# Changing a nanobody against a Burkholderia transcriptional regulator

The target is a transcriptional regulator from Burkholderia multivorans, or possibly one domain of it. The site is mostly loops, with neighboring helix and strand residues, and the binder is a 117-residue nanobody.

Target sequence: MATKRSQKIPPPQRVEGIVFHVALHFDRWVEVIGVPFEHRGRTWAIHRSTLSDPHTPALYSVSDVETGRSLGHIMEPSIDGARTTAIQIIDRATPEQWTEFFRVAKPRARARTASA

Starting nanobody: EVQLVESGGGLVQTGGSLRLSCTASGSISSFLNMGWYRQVPGTQYELVAGIISRDILYYEDSVKGRFTISRDNAKNTLYLQMNSLKPEDTGMYYCAGASLSSLKPSWGQGTQVTVSS

Co-folded model of the target and the binder:
């Protein structure tokens, strides 16, 4: 008599997504969808890394939604892992590191508004 | 502030090999992620090979089986062994890493790899 094995795959989870733009080098942007979370007064989002090959298994990064700036090359194989790593980095940031990360160099172009 | 310095790039014929080295000014065991990034002129940086979450190996699909990433903690050095090189492997290769103690990654200056046909 065979013993039934428990399924180890967690059930699907529904999440709210946010569409935003991640900043790339050379004043370029890429549109992504991410799972948002609030931490240290900012809205962050976990999204598929823009640095890895799209033909390989996904790695997840974390970026600030308002500025599109990505945290420290976070690349985790899971969404929960990326969130946890982001919180650790954010919690350890000194006031000087925090200010420098969000320092505005100059205005960036945004999506064009509809014609008047 | 940890500085990263790459070496080992150069000109090689198709089918040849190169070994890239990245030496850190501090302990590389403190990095969450370290990796080799490639830029082809006019494109973004892409992760070619990495050690992720301190121990997970990542390889871009096009280099699997040809490239091997490794590190030597005693020498504070990250390596990329590049075998069976192809012209499409040509590019500027950068070492970069991230730790829990910084919001921004550390980047090296880059080393050029050119693969001739």
């Amino acid at each position: 008599m065979a013993t039934k094995r428990s399924q180890k795959i967690p059930p699907p989870q529904r999440v709210e997504g946010i569409v935003f733009h991640v900043a790339l080098h050379f004043d370029r942007w890429v549109e992504v969808i991410g799972v948002p979370f609030e931490h240290r007064g900012r809205t962050w989002a976990i999204h598929r890394s823009t640095l890895s090959d799209p033909h390989t298994p996904a790695l997840y990064s974390v970026s600030d939604v308002e500025t599109g700036r990505s945290l420290g090359h976070i690349m985790e194989p899971s969404i929960d892992g990326a969130r946890t790593t982001a919180i650790q980095i954010i919690d350890r940031a000194t006031p000087e590191q925090w200010t420098e990360f969000f320092r505005v160099a100059k205005p960036r172009a945004r999506a064009r508004t509809a014609s008047a | 502030e940890v500085q990263l310095v790459e070496s080992g790039g150069g000109l090689v014929q198709t089918g040849g090999s190169l070994r890239l080295s990245c030496t850190a000014s501090g302990s590389i065991s403190s990095f969450l992620n370290m990796g080799w990034y490639r830029q082809v002129p006019g494109t973004q940086y892409e992760l070619v090979a990495g050690i992720i979450s301190r121990d997970i190996l990542y390889y871009e699909d096009s280099v699997k089986g040809r490239f091997t990433i490794s590190r030597d903690n005693a020498k504070n050095t990250l390596y990329l062994q590049m075998n069976s090189l192809k012209p499409e492997d040509t590019g500027m290769y950068y070492c970069a890493g991230a730790s829990l103690s910084s919001l921004k990654p550390s980047w090296g200056q880059g080393t050029q790899v050119t693969v001739s046909s």

Numbering is sequential along each chain and follows no antibody scheme. Nothing is measured in a lab: all structures and outcomes are computed predictions. Each trial starts from, and is compared with, the best design so far, called the template.

## Trial 1: L100P and L103P

The call for L100P with L103P is that predicted binding is sharply down. In the binder's CDR3 loop, L100 rests on target R92. L103 sits among target I89, A93, Q97, W98 and F101 and forms a backbone hydrogen bond with target G72. The variant cannot be placed reliably. Proline restricts the backbone and lacks an amide hydrogen, so either change could disrupt this arrangement.

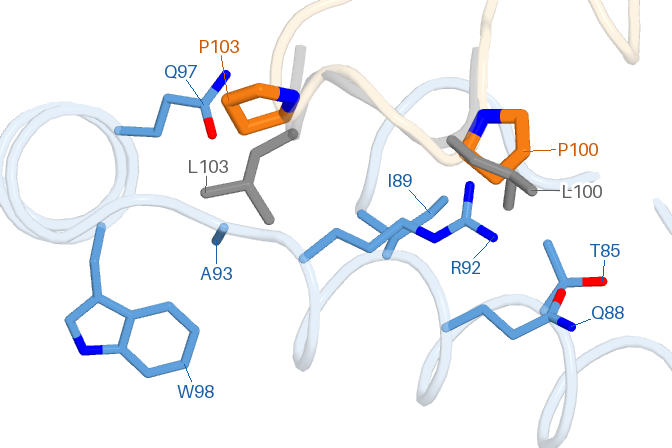
L100P and L103P are laid onto the template's pose, with old side chains gray, new ones orange, and target residues, including I89, R92 and W98, blue. Here and below, any dashes link polar atoms that lie close in one sampled model; the text goes by what most predictions agree on, which may be fewer bonds.

## Trial 2: P105Y

P105Y gets a predicted call of far worse. This CDR3 proline lies against target G72 and H73, and with tyrosine no dependable complex emerges. A large ring probably does not fit so close to the target's backbone.

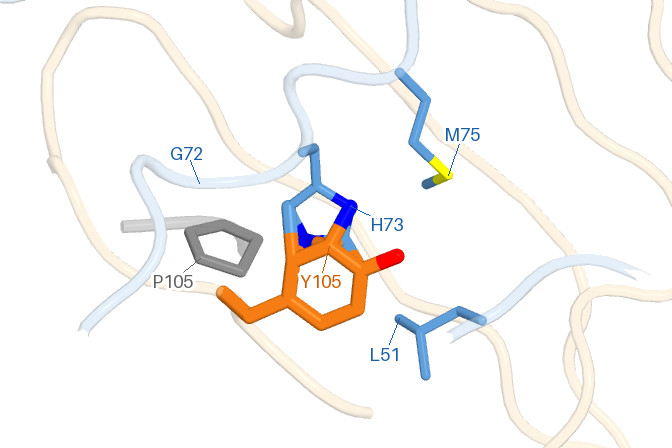
P105Y is shown with target L51, G72, H73 and M75.

## Trial 3: L32V

For this binder, L32V is predicted to be about neutral. The CDR1 leucine grazes target T85 and I89, and valine only T85, suggesting a peripheral position. Binder Y37 also loses its hydrogen bond to target H73, at no evident cost. The template keeps leucine.

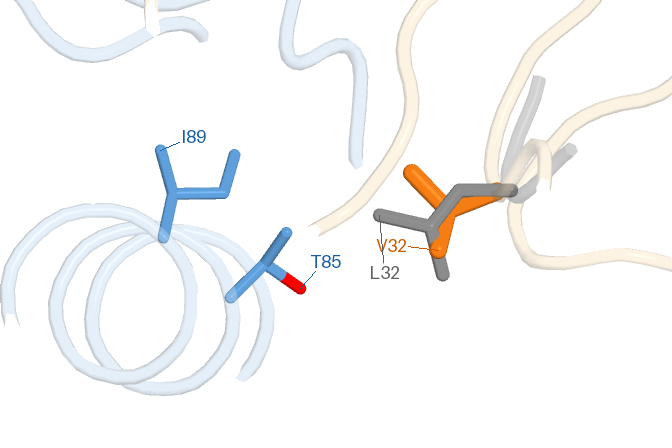
L32V appears beside target T85 and I89.

## Trial 4: Y58R and Y59Q

Together, Y58R and Y59Q greatly weaken predicted affinity. In CDR2, Y58 lies against target S52, T56 and L59, hydrogen bonding to T56 and the D53 backbone, while binder Y59 only brushes target T56. The variant has no trustworthy placement. Losing Y58 is the likelier cause, though the changes are not separated.

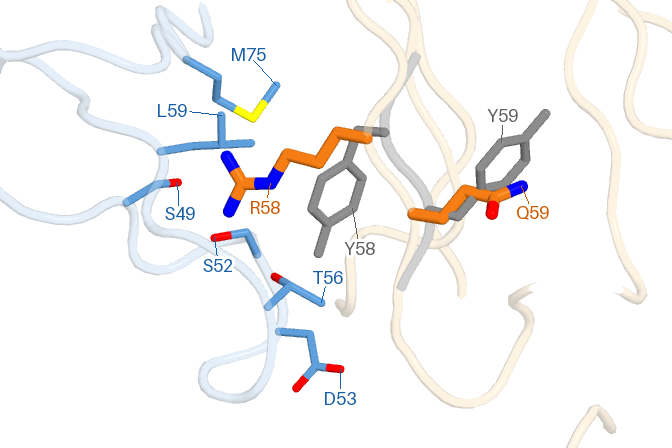
Y58R and Y59Q are laid onto the template's pose near target S52, D53, T56 and L59.

## Trial 5: S101L

The call for S101L is that modelled binding is down. Serine and leucine make the same hydrogen bond from the CDR3 backbone to target Q97, so the contacts do not explain the loss.

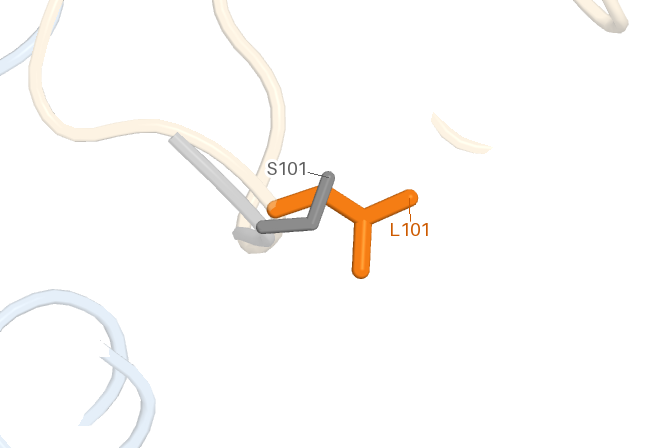
S101L is shown with no target residue near enough to draw.

## Trial 6: L103M

L103M gets a predicted call of better. Methionine keeps leucine's contacts in the largely hydrophobic pocket, including the backbone bond to target G72, and also reaches target L71. Its flexible, unbranched chain may follow the pocket's shape more closely. M103 enters the template.

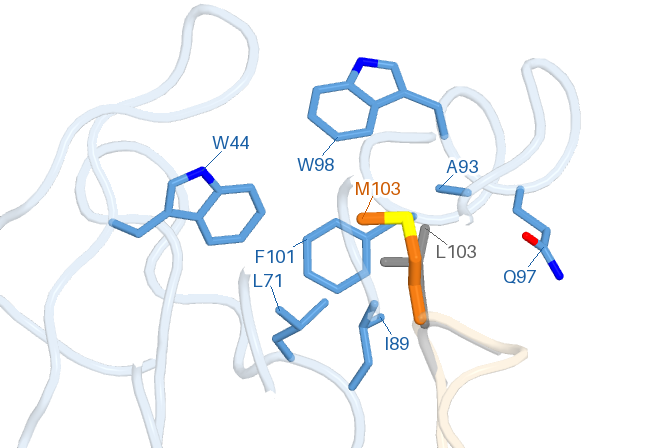
L103M sits among target W44, L71, I89, W98 and F101.

## Trial 7: L100R and S101P

For this binder, L100R with S101P strongly hinders predicted binding. In the template, L100 leans on target Q88 and R92, and the S101 backbone bonds to target Q97. The variant docks differently, and neither new residue holds a consistent contact. Arginine may be repelled by target R92, or proline may distort the loop.

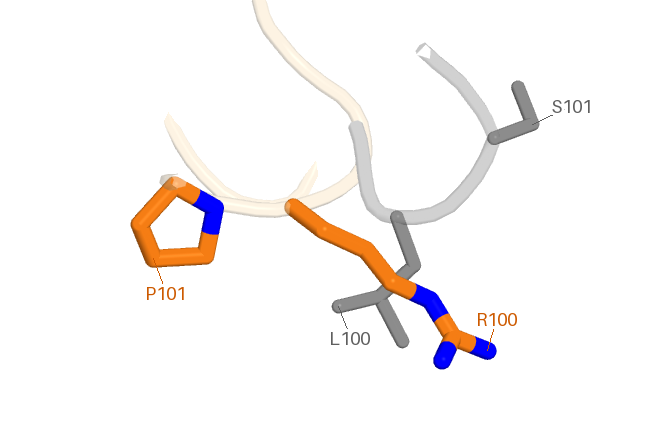
L100R and S101P are shown with the old binder laid onto the new pose and no target residue close enough to draw.

## Trial 8: N33I

N33I greatly weakens computed affinity. The CDR1 asparagine hydrogen bonds to the backbone of target H73, whereas the isoleucine variant finds no convincing position. A branched, nonpolar side chain plausibly suits this spot poorly because it offers nearby polar groups no partner.

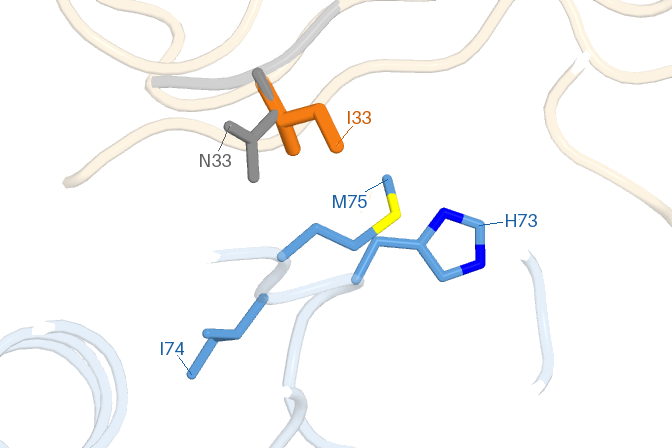
N33I is laid onto the template's pose beside target H73, I74 and M75.

## Trial 9: D55G and K104F

The call for D55G with K104F is that predicted binding is up. In CDR3, K104 touches target E100 and F101 and forms a salt bridge with E100. Phenylalanine gives up that bridge but spreads across target R69, Q97, E100 and F101.

Position 55 in CDR2 has no lasting contact before or after, and binder E60 no longer sits close to the like-charged target D53. Broader packing is a plausible explanation, but neither change can take the credit alone. Both enter the template.

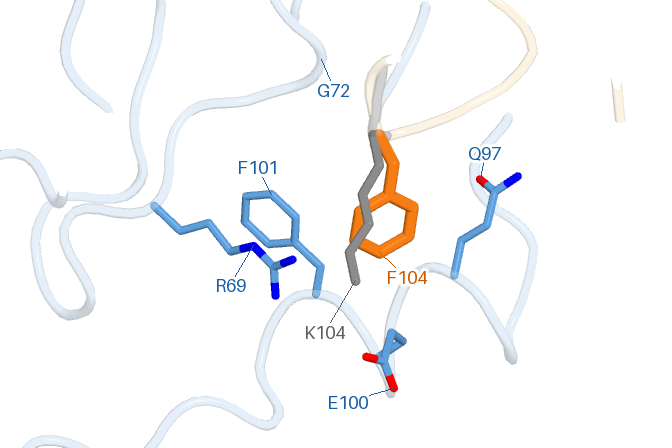
K104F is shown with target R69, Q97, E100 and F101.

## Trial 10: I52W

I52W gets a predicted call of far worse. The CDR2 isoleucine touches target L59, and tryptophan adds target M75. However, binder Y58 loses its hold on target S52 and the D53 backbone, and binder Y45 leaves target F26. The bulky ring seems to gain a local contact by displacing other parts of the interface.

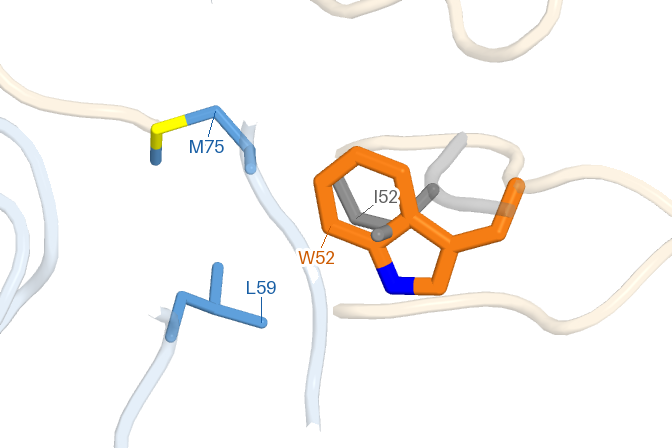
I52W appears beside target L59 and M75.

## Trial 11: S102K

For this binder, S102K is expected to hinder binding. Either residue only skims target I89 and Q97, but with lysine, binder M103 loses target I89 and binder F104 loses target Q97. The change probably unsettles its CDR3 neighbors.

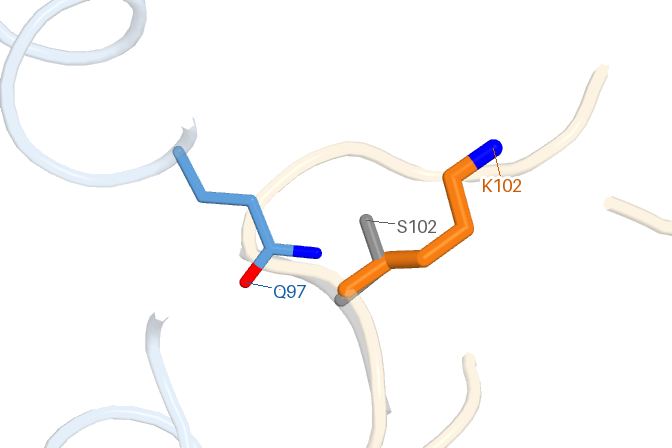
S102K is shown near target Q97.

## Trial 12: F104P

F104P weakens predicted affinity. Proline keeps contact with target Q97, E100 and F101 but not R69. More distant contacts shift too: binder N33 moves its hydrogen bond from the backbone of target H73 to that of M75, and binder D61 approaches the like-charged target D53. Both the lost aromatic surface and a constrained backbone may contribute.

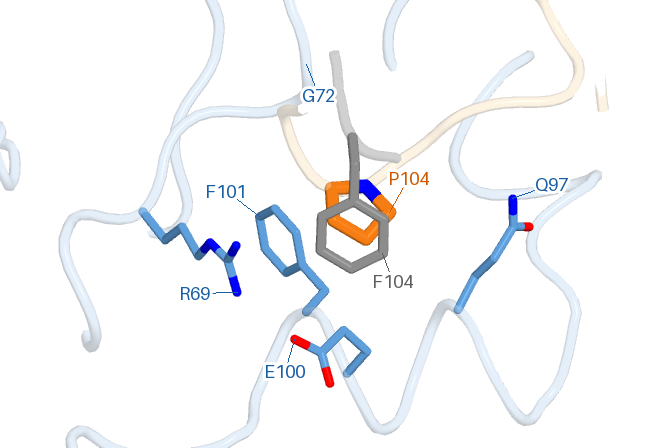
F104P is shown with target R69, Q97, E100 and F101.

## Trial 13: M103L

The call for M103L is that computed binding is down, in agreement with trial 6. This time leucine touches the same target residues as methionine, including L71, so reaching L71 cannot be the whole explanation. The difference may lie in how comfortably each side chain fits.

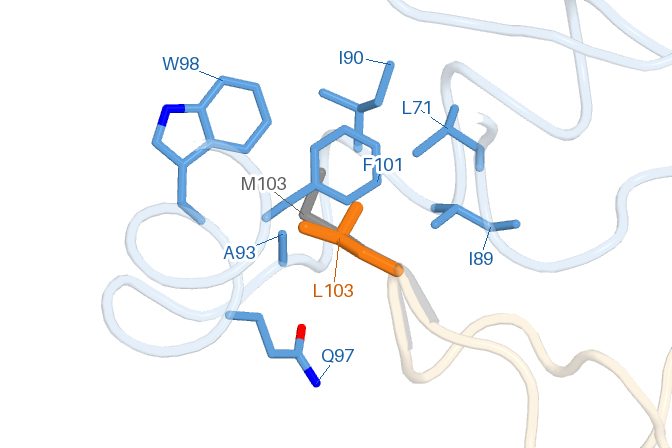
M103L sits among target L71, I89, A93, W98 and F101.

## Trial 14: A98Q

A98Q gets a predicted call of better. Alanine, near the start of CDR3, touches only target H73. Glutamine lies along target G72 and H73 and hydrogen bonds to the H73 backbone. Its length and amide tip probably let it satisfy a polar group that alanine cannot. Q98 enters the template.

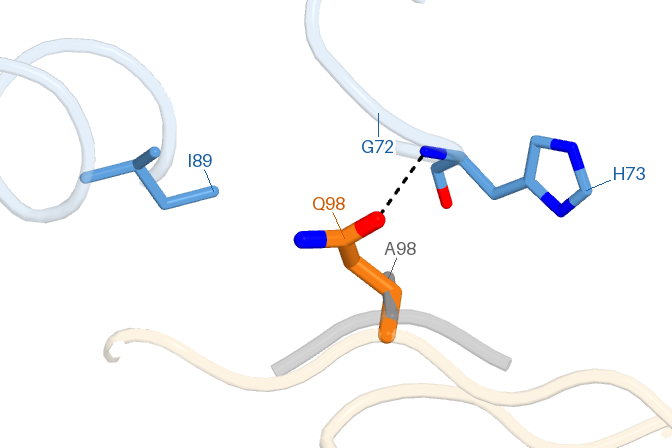
A98Q appears with target G72, H73 and I89.

## Trial 15: Y58F and S99P

For this binder, Y58F with S99P hinders modelled binding. Phenylalanine still covers target S52, T56 and L59, but the hydrogen bond to the target D53 backbone disappears, as does binder D61's backbone bond to D53. In CDR3, residue 99 grazes target I89 either way, while binder Q98 gains contact with I89. The missing tyrosine hydroxyl is a likely cause, although proline may share the blame.

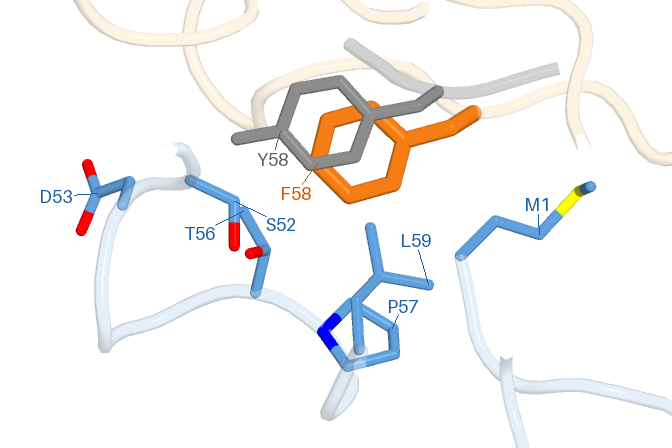
Y58F is shown with target S52, D53, T56 and L59.

## Trial 16: M103F

M103F weakens expected affinity. Phenylalanine keeps the backbone bond to target G72 and most pocket contacts, gaining target I90 and losing Q97. A rigid ring presumably adapts to this space less well than methionine does.

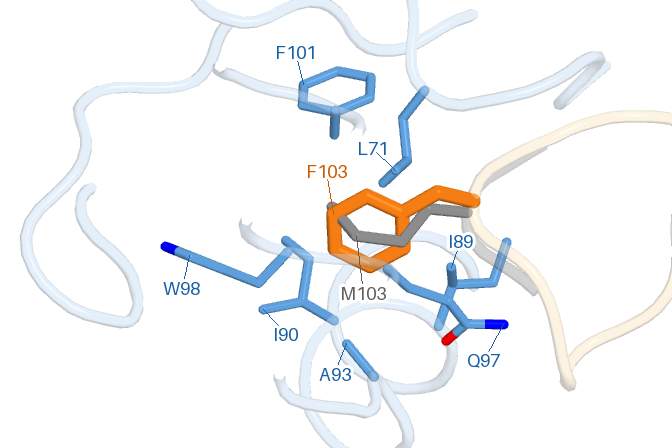
M103F sits among target L71, I89, I90, W98 and F101.

## Trial 17: N33Y

The call for N33Y is that predicted binding is roughly flat. Asparagine bonds to the target H73 backbone and touches M75. Tyrosine instead lies against target I74, M75, E76 and T85, hydrogen bonding to E76 and T85. These bonds may make up for the lost one, which isoleucine's side chain could not do. The template keeps asparagine.

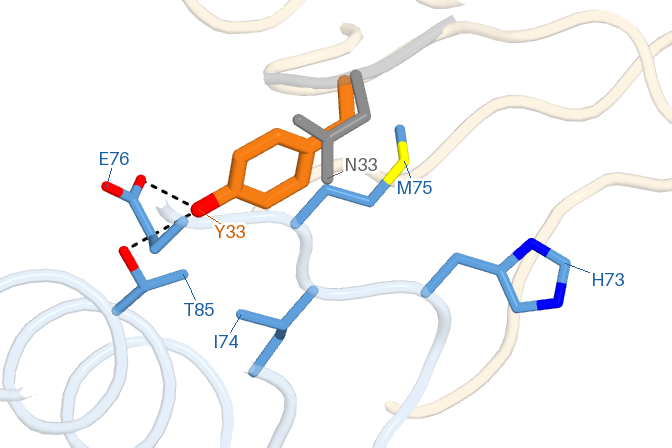
N33Y appears with target H73, I74, M75, E76 and T85.

## The resulting design: D55G, A98Q, L103M and K104F

The best design comes from trial 14 and is predicted to bind far better than the starting nanobody, with a confidently modelled interface.

Its sequence: EVQLVESGGGLVQTGGSLRLSCTASGSISSFLNMGWYRQVPGTQYELVAGIISRGILYYEDSVKGRFTISRDNAKNTLYLQMNSLKPEDTGMYYCAGQSLSSMFPSWGQGTQVTVSS

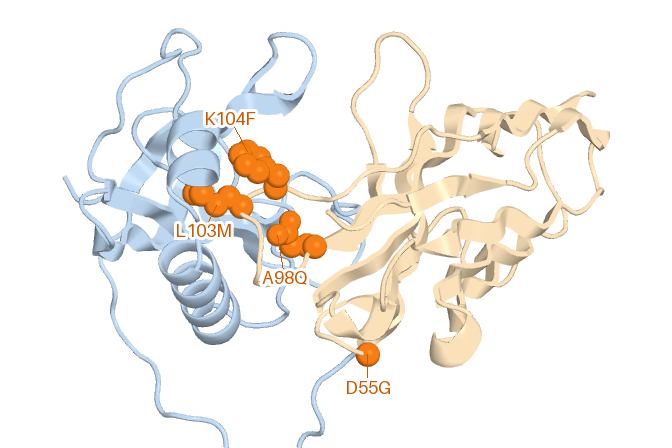
The whole complex shows the target in pale blue and the binder in pale orange, with side chains that differ from the start as orange spheres.

## What this target wants from a binder

The predictions favor a CDR3 that fills the pocket lined by target L71, I89, A93, W98 and F101 while hydrogen bonding to the backbone of target G72 and H73. At binder position 103, flexible methionine does better than leucine or phenylalanine. Position 98 favors glutamine's amide, 105 favors compact proline over tyrosine, and 104 appears to favor an aromatic ring, although its gain comes together with D55G.

Outside CDR3, the predictions favor a side chain that can hydrogen bond at binder position 33, the moderate size of isoleucine at 52, and probably tyrosine with its hydroxyl at 58. Framework residues, including binder Y37, Y45, L47 and W107, also meet the target, but no trial tests them.

The predictions argue against added bulk at binder positions 52 and 105, isoleucine at 33, leucine at 101 and lysine at 102. Every variant with a new CDR3 proline also fares worse, though only F104P tests one alone. An added contact appears most useful when the rest of the interface stays in place.